Ribonuclease H is an enzyme that cleaves the RNA strand of RNA–DNA hybrids, and the target here was the protein from Paracoccus. The binding site spanned a stretch of strands, the neighbouring helices and the loops flanking them. The starting design was a 69-residue minibinder with two helices joined by a short loop.

Target sequence: MPTHPSSPCDAKPVAGKTRLKIYTDGSSLGNTGPSGWAYVVVAVDADGNVVDRHERSMAGRNVSTNNRAEMAAALNAMQFADSYRTPEGQPAASVMICTDSQYVLKGFTEWLPGWMARGWRKSNGDAVENRDLWERLMAAAEGLPLTWHKIKGHSGHPENERADQLAKAAAERAAAQLNIPA

Starting binder sequence: QKIEEDIKEFLKELLALMQEALDIFNEFMWEIYESKGDGASDEEIKFLEKIQKNLQREIQILEKAIKKL

A model of the two together, with the target as the first chain:
Amino acid sequence: MPTHPSSPCDAKPVAGKTRLKIYTDGSSLGNTGPSGWAYVVVAVDADGNVVDRHERSMAGRNVSTNNRAEMAAALNAMQFADSYRTPEGQPAASVMICTDSQYVLKGFTEWLPGWMARGWRKSNGDAVENRDLWERLMAAAEGLPLTWHKIKGHSGHPENERADQLAKAAAERAAAQLNIPA
Amino acid sequence: QKIEEDIKEFLKELLALMQEALDIFNEFMWEIYESKGDGASDEEIKFLEKIQKNLQREIQILEKAIKKL
């Protein structure tokens, strides 16, 4: 929501009415293994009409894990969302990241506060894994009107299935580039 | 008429190059993240992320310009 401007010189950009729904997926061929990520963006106006679409995928140059590929997908989705502007030059009114990853969803929405309060230690005392990417995700999310949506696999979301296909294809490209049999 | 089509094709070609540049950049950034920052400071990473964001914005501008032609 825009703040109440105190003068013309202090006016902040008014958020547009466009909402972003971003479907993310990460894929890894092993733990660790060749990996890829993808996102599919659907921009929706106030009336619910699709006004824009974007997609991107990336094959990793190094082996990774499925959780890190899922986190990379979310990070790149947030970076896209932060850069997004309507034709009128306005940022998105909301950004919904849709994922089937319990790890990313619960980590970001439930576990992060406790991890930070305990110095990045799990309840059993072990170091929290992937702290580096969690810190990048928090930085990328700052200032975004971000919400999360859990997608169940095979739930009839064509955009999620497209993101899955793109991420798997990217992991297969990574395997070929790394000369690692799938 | 012909000039407008030439401009549109030029912009599409430029867009393709910028998309490839973004892919190269994203691949490099992922490699940095997977190396756990070994050899790159947080300040260097933030600088690269800023360039990445600017490139994404320029791609969006170009996509919209092509659509209007």
């Amino acid at each position: 929501m825009p703040t109440h401007p105190s003068s013309p010189c202090d006016a902040k950009p008014v958020a547009g009415k466009t909402r972003l729904k971003i479907y993310t997926d990460g894929s890894s061929l092993g733990n660790t293994g060749p990996s890829g990520w993808a996102y599919v963006v659907v921009a929706v106006d106030a009336d619910g009409n699709v006004v824009d679409r974007h997609e991107r995928s990336m094959a990793g140059r190094n082996v990774s894990t499925n959780n890190r590929a899922e986190m990379a997908a979310a990070l790149n989705a947030m970076q896209f969302a932060d850069s997004y502007r309507t034709p009128e030059g306005q940022p998105a009114a909301s950004v919904m990241i849709c994922t089937d990853s319990q790890y990313v969803l619960k980590g970001f929405t439930e576990w992060l506060p406790g991890w930070m309060a305990r110095g990045w230690r799990k309840s059993n005392g072990d170091a929290v894994e992937n702290r580096d990417l969690w810190e990048r995700l928090m930085a990328a999310a700052e200032g975004l009107p971000l919400t999360w949506h859990k997608i169940k696999g095979h739930s009839g979301h064509p955009e999620n299935e497209r993101a899955d296909q793109l991420a798997k294809a990217a992991a297969e490209r990574a395997a070929a580039q790394l000369n690692i049999p799938a | 008429q012909k000039i407008e089509e030439d401009i549109k094709e030029f912009l599409k070609e430029l867009l393709a190059l910028m998309q490839e540049a973004l892919d190269i950049f994203n691949e490099f950034m992922w490699e940095i993240y997977e190396s756990k920052g070994d050899g790159a400071s947080d300040e260097e990473i933030k600088f690269l992320e800023k360039i990445q964001k600017n490139l994404q914005r320029e791609i969006q501008i170009l996509e919209k310009a092509i659509k209007k032609l």

All structures were predicted, and every effect on binding reflects a model's assessment of the interface, not a measurement. In each round, a script made one or more swaps in the parent sequence, meaning the best binder up to that point, and the variant was compared with it.

The first round tested E27G in the binder's first helix, where the glutamate lay against target M58 and formed a salt bridge with target R61. The modelled interface improved greatly. Glycine only grazed those residues, while binder K36 gained a contact with target R68. The contacts do not readily explain the gain, though removing the side chain may have relieved crowding, and binder E31 was also placed to pair with R61. E27G entered the parent sequence.

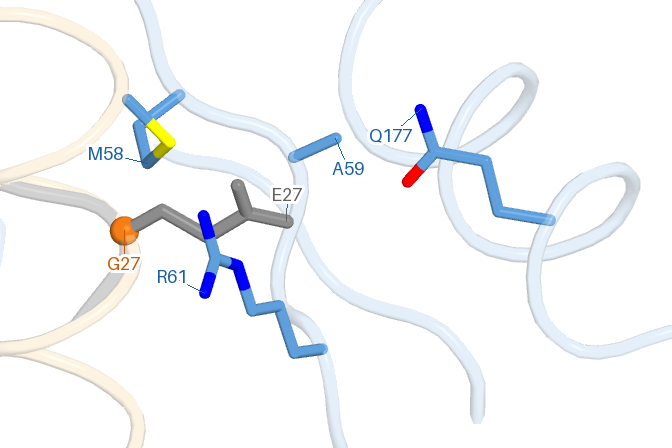
E27G near target M58, A59 and R61, with the old side chain in grey, the new residue in orange and target residues in blue. Throughout, dashed lines are the polar contacts of just the one model drawn; the description keeps to bonds found in a majority of the models.

Round two introduced Q60V in the second helix. The glutamine had hydrogen-bonded to target S83 and the backbone of R85, and rested against Y84. The modelled interface deteriorated, and the swap was dropped. Valine touched target F80 instead, and binder E63 found a hydrogen bond to target H54, but these apparently did not compensate for losing an amide long enough to reach the target's loop.

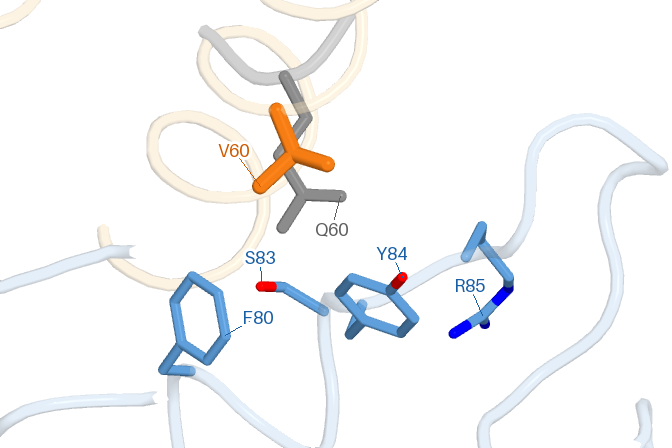
Q60V with target F80, S83, Y84 and R85.

In round three, W30N replaced a first-helix tryptophan nestled among target S35, G36, W37, M58, A59, G60, A69 and A72. A large deterioration of the modelled interface followed, and the variant could not be placed reliably on the target. Glycines and alanines leave room for a broad ring to lie close to the backbone, and a small, polar asparagine probably could not fill that space. The tryptophan was retained.

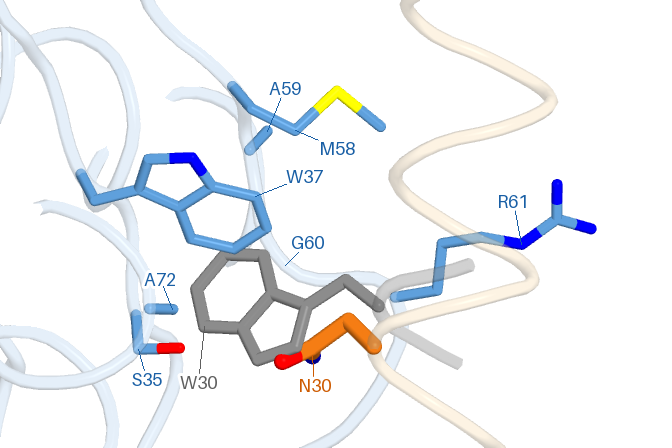
W30N with target S35, W37, M58, A59, G60 and A72.

Round four made the swap E34F one helical turn further along, where the glutamate hydrogen-bonded to target S64 and formed a salt bridge with target R68. Here the modelled interface deteriorated sharply, leaving the binding arrangement uncertain. Phenylalanine has neither the charge nor the hydrogen-bonding oxygens of glutamate, which plausibly accounted for the loss. The parent sequence was unchanged.

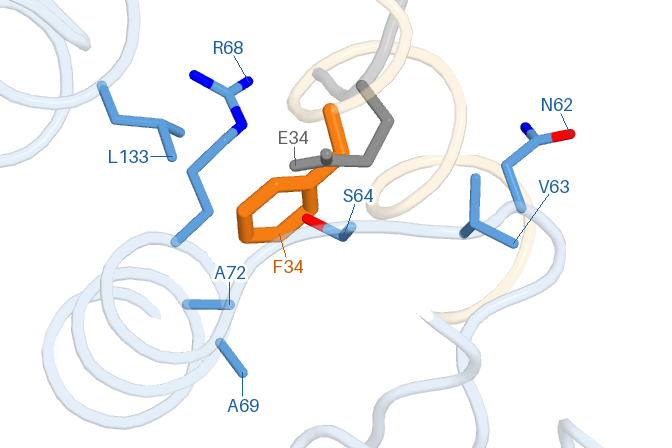
E34F with target V63, S64, R68 and A69.

Round five combined I45V and E63L in the second helix. The isoleucine had leaned against target R136, whereas the glutamate only brushed target H54. Together they made the modelled interface deteriorate greatly, and neither was kept. The shorter valine scarcely reached R136, and leucine remained marginal to H54. Binder D42 also lost its salt bridge with R136, and binder K36 and K53 lost packing against target R68 and D82, respectively. Loosening around R136 may have contributed, but the effects of the two swaps could not be separated.

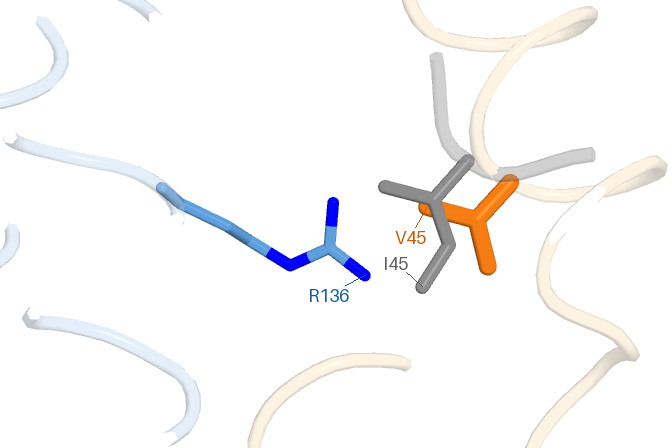
I45V beside target R136.

The sixth round returned to the glutamate that engaged target S64 and R68, this time with E34K. The modelled interface deteriorated severely, with no dependable placement of the binder, and the swap was discarded. Lysine would bring a positive charge close to the arginine. Since uncharged phenylalanine had also fared badly, however, loss of the acidic group was the simpler explanation for both results.

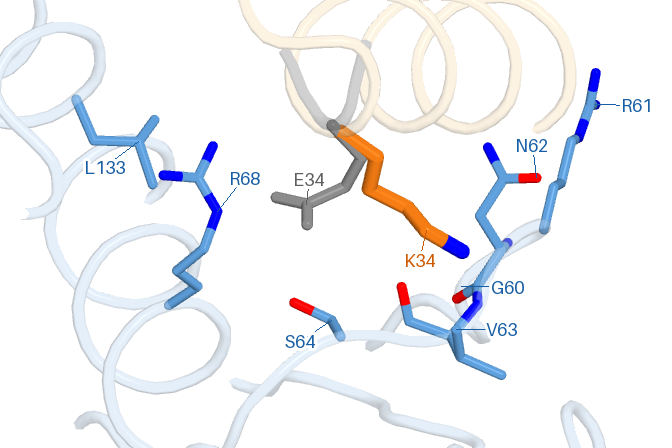
E34K laid onto the earlier design's pose, with target S64, R68 and the nearby R61, N62 and V63.

Round seven examined I24K, at a first-helix position that had only glancing contact with target R61. The modelled interface was essentially unchanged, so the parent sequence stood. Lysine was just as peripheral, which probably explained why its charge was tolerated. The packing of binder K36 against target R68 disappeared without evident cost.

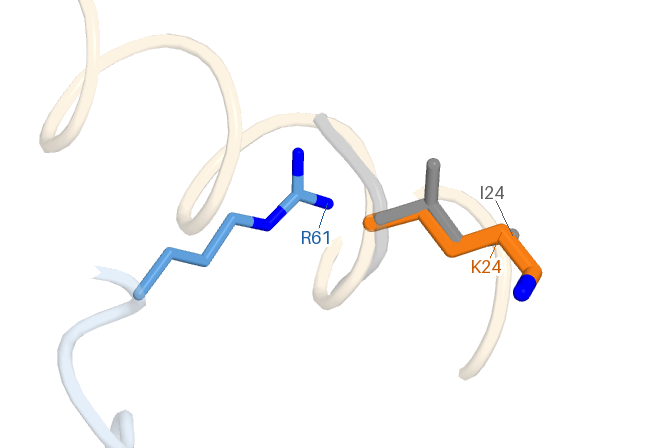
I24K near target R61.

In round eight, D23L replaced the adjacent aspartate, which formed a salt bridge with R56 on a target strand. The result was a steep deterioration of the modelled interface, and no trustworthy arrangement of the complex emerged. Leucine cannot balance an arginine's charge, suggesting that this pairing helped to position the first helix. The aspartate stayed.

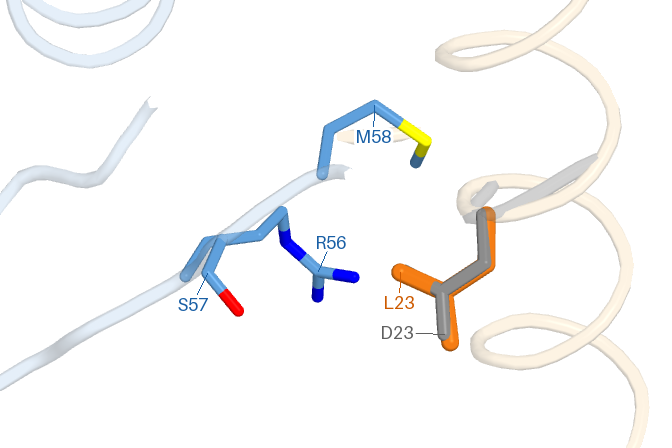
D23L laid onto the earlier design's pose, with target R56, S57 and M58.

Round nine tested K64H near the end of the second helix, where the lysine hydrogen-bonded to the backbone of target R85 and touched P87. The modelled interface improved, and K64H was carried forward. Histidine gave up the hydrogen bond but lay against target T86 and P87, while binder K36 no longer sat close to the like-charged target R68. A compact, largely neutral ring may have suited this loop better than a flexible, positive side chain.

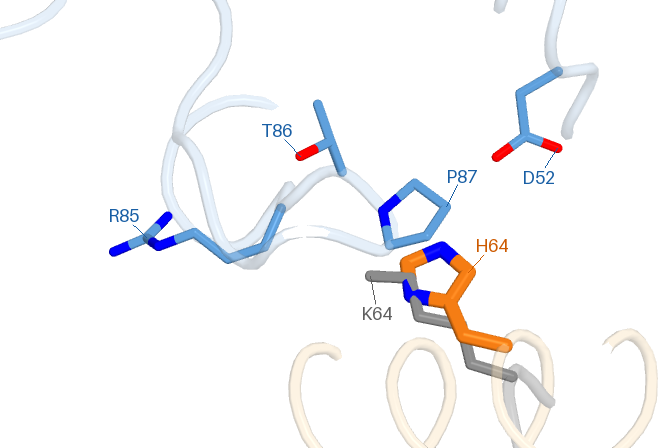
K64H with target D52, R85, T86 and P87.

The tenth round paired Q52R with K53M in the middle of the second helix. The glutamine had only skimmed target N76 and Q79, and the lysine had formed a salt bridge with target D82. The modelled interface held about level. Arginine hydrogen-bonded to N76 and Q79, and methionine lay against target D82 and S83, but the salt bridge was gone and binder Y33 lost contact with target L133. Gains and losses may have cancelled, and neither swap was adopted.

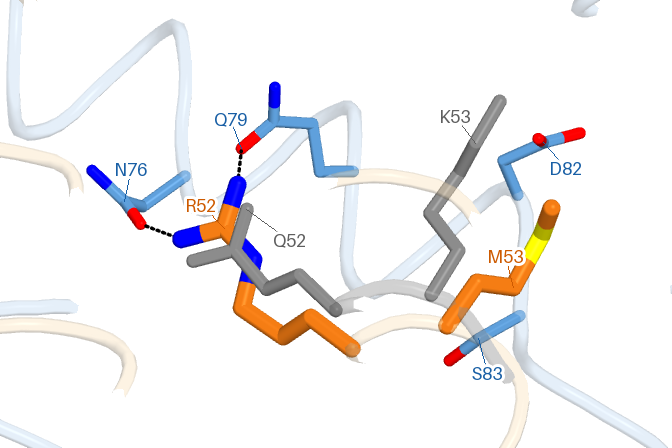
K53M and Q52R with target N76, Q79, D82 and S83.

Round eleven repeated W30N, now in the parent sequence carrying H64, again replacing the ring that lay between the target's strands and its helical A69 and A72. Once more the modelled interface deteriorated greatly and the binder's position was unresolved. The histidine on the other helix evidently could not offset the loss of this packing, and W30 remained.

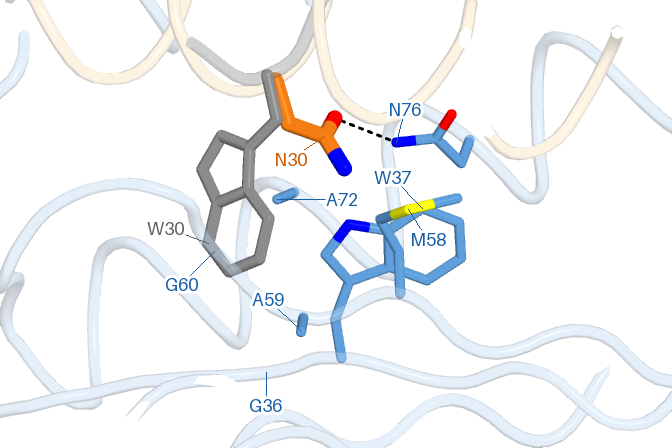
W30N with target G36, W37, M58, A59, G60 and A72.

Round twelve brought in two aromatic residues through I24Y and I45F. Binder I24 had been at the fringe of target R61, and I45 had rested against target R136. The modelled interface deteriorated, so both were set aside. Tyrosine remained peripheral and phenylalanine still touched R136, while binder D23 and Q52 gained contacts with target M58 and Q79, respectively. These contacts did not explain the decline, nor could it be assigned to either swap.

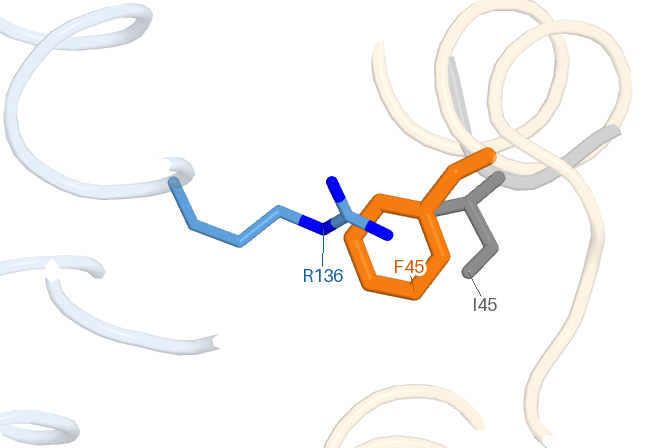
I45F beside target R136.

In round thirteen, K67V replaced a lysine near the binder's C-terminus that formed a salt bridge with target D52. There was no appreciable change in the modelled interface, and the swap was not taken up. Valine made no lasting contact with the target, implying that this salt bridge at the edge of the site had contributed little.

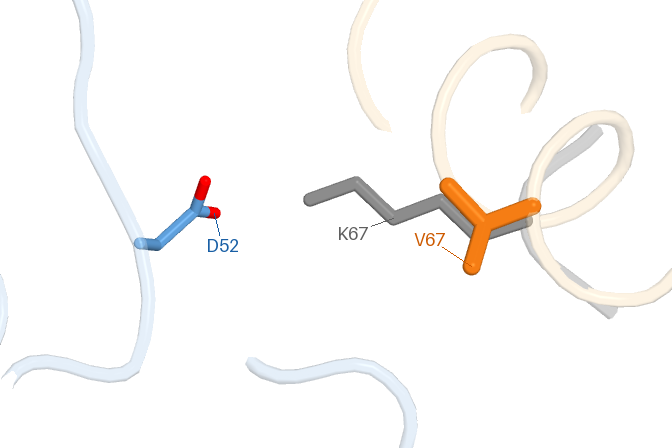
K67V near target D52.

Round fourteen tested Q56L in the second helix. In the parent sequence, this glutamine only lightly touched target Y39, Q79, F80 and S83. An improvement in the modelled interface followed, and Q56L was kept. Leucine settled against Q79 and F80, binder N26 met target M58, and binder Q52 hydrogen-bonded to target N76 and Q79. A nonpolar side chain probably complemented the phenylalanine better than a loosely engaged amide had.

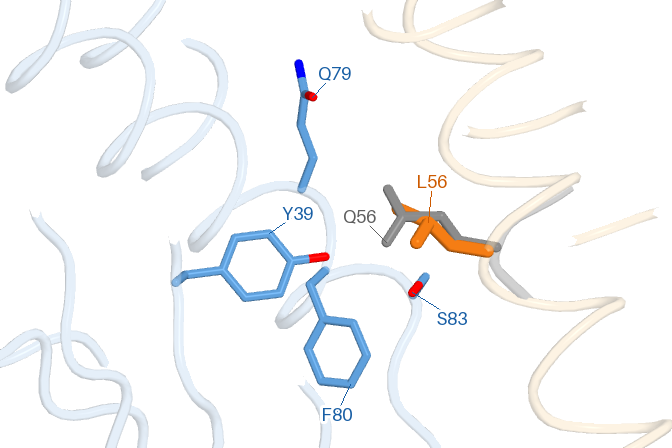
Q56L with target Y39, Q79, F80 and S83.

Round fifteen combined I3S, at a first-helix position with no persistent target contact, and D42T, early in the second helix, where the aspartate by then scarcely reached target R136. The modelled interface improved, and both swaps joined the parent sequence. Serine stayed clear of the target and threonine remained marginal to R136. Binder E49 regained a salt bridge with that arginine, while binder Y33 and Q52 lost hydrogen bonds to target Q79. The restored bridge may have helped, but neither swap could be credited individually.

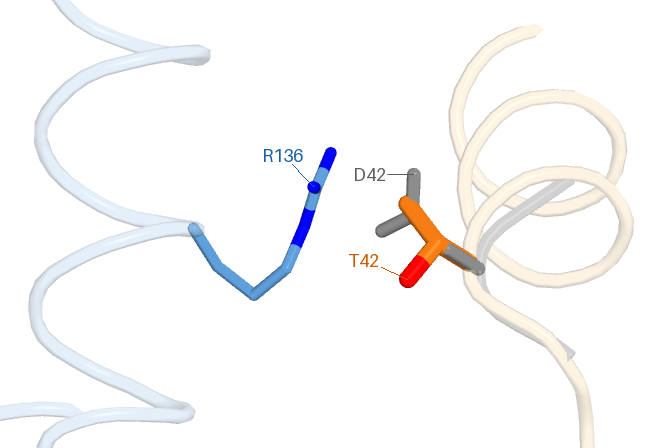
D42T near target R136.

Round sixteen made the swap D6E early in the first helix, where the aspartate had no regular contact with the target. The modelled interface stayed much the same, and the parent sequence was retained. Glutamate likewise made no sustained contact, although binder E31 lost its packing against target R61. Little effect would be expected from lengthening an acidic side chain away from the site.

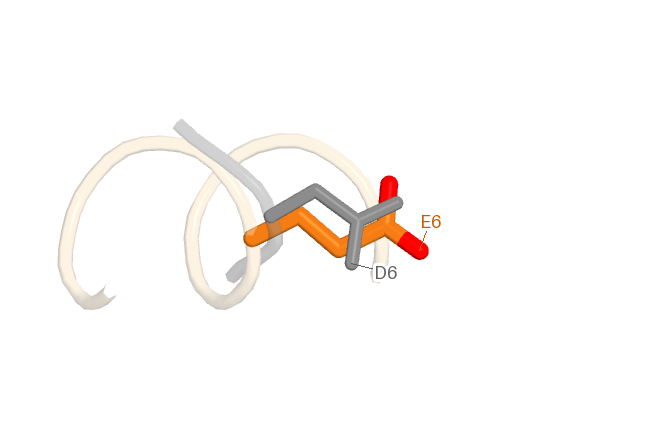
D6E, with no target residue close enough to be drawn.

The best design overall was the one reached in round fifteen, carrying I3S, E27G, D42T, Q56L and K64H. Its modelled interface was greatly improved over that of the starting design and was predicted with confidence.

Final binder sequence: QKSEEDIKEFLKELLALMQEALDIFNGFMWEIYESKGDGASTEEIKFLEKIQKNLLREIQILEHAIKKL

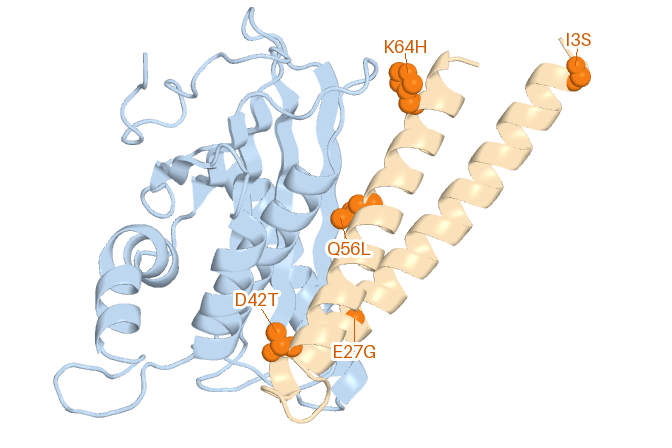
The whole final complex, with the target in pale blue, the binder in pale orange and side chains that differ from the start as orange spheres.

Taken together, the predictions favoured a first helix anchored by a large aromatic residue, W30, in the hollow around target G36, M58, G60 and A72. They favoured acidic residues on either side of it, with binder D23 facing target R56 and binder E34 facing target S64 and R68. At binder position 27, glycine was preferred to glutamate. Along the second helix, the preferred residues were a nonpolar L56 against target Q79 and F80, a hydrogen-bonding Q60 at target S83 and R85, and a histidine at position 64 against target P87. Binder Y33, I45 and E49 gathered around target R136, although none was tested alone, and both variants that replaced I45 carried another swap.

The changes to avoid, according to the predictions, were replacing the tryptophan with a small polar residue, removing the acid at position 23 or 34, and trading the amide at position 60 for a short hydrophobic side chain. Binder positions 6, 24 and 67 each tolerated the swap tested there on its own. Salt bridges were thus not equally valuable in the models, since those of D23 and E34 appeared essential, whereas those of E27 and K67 could be given up.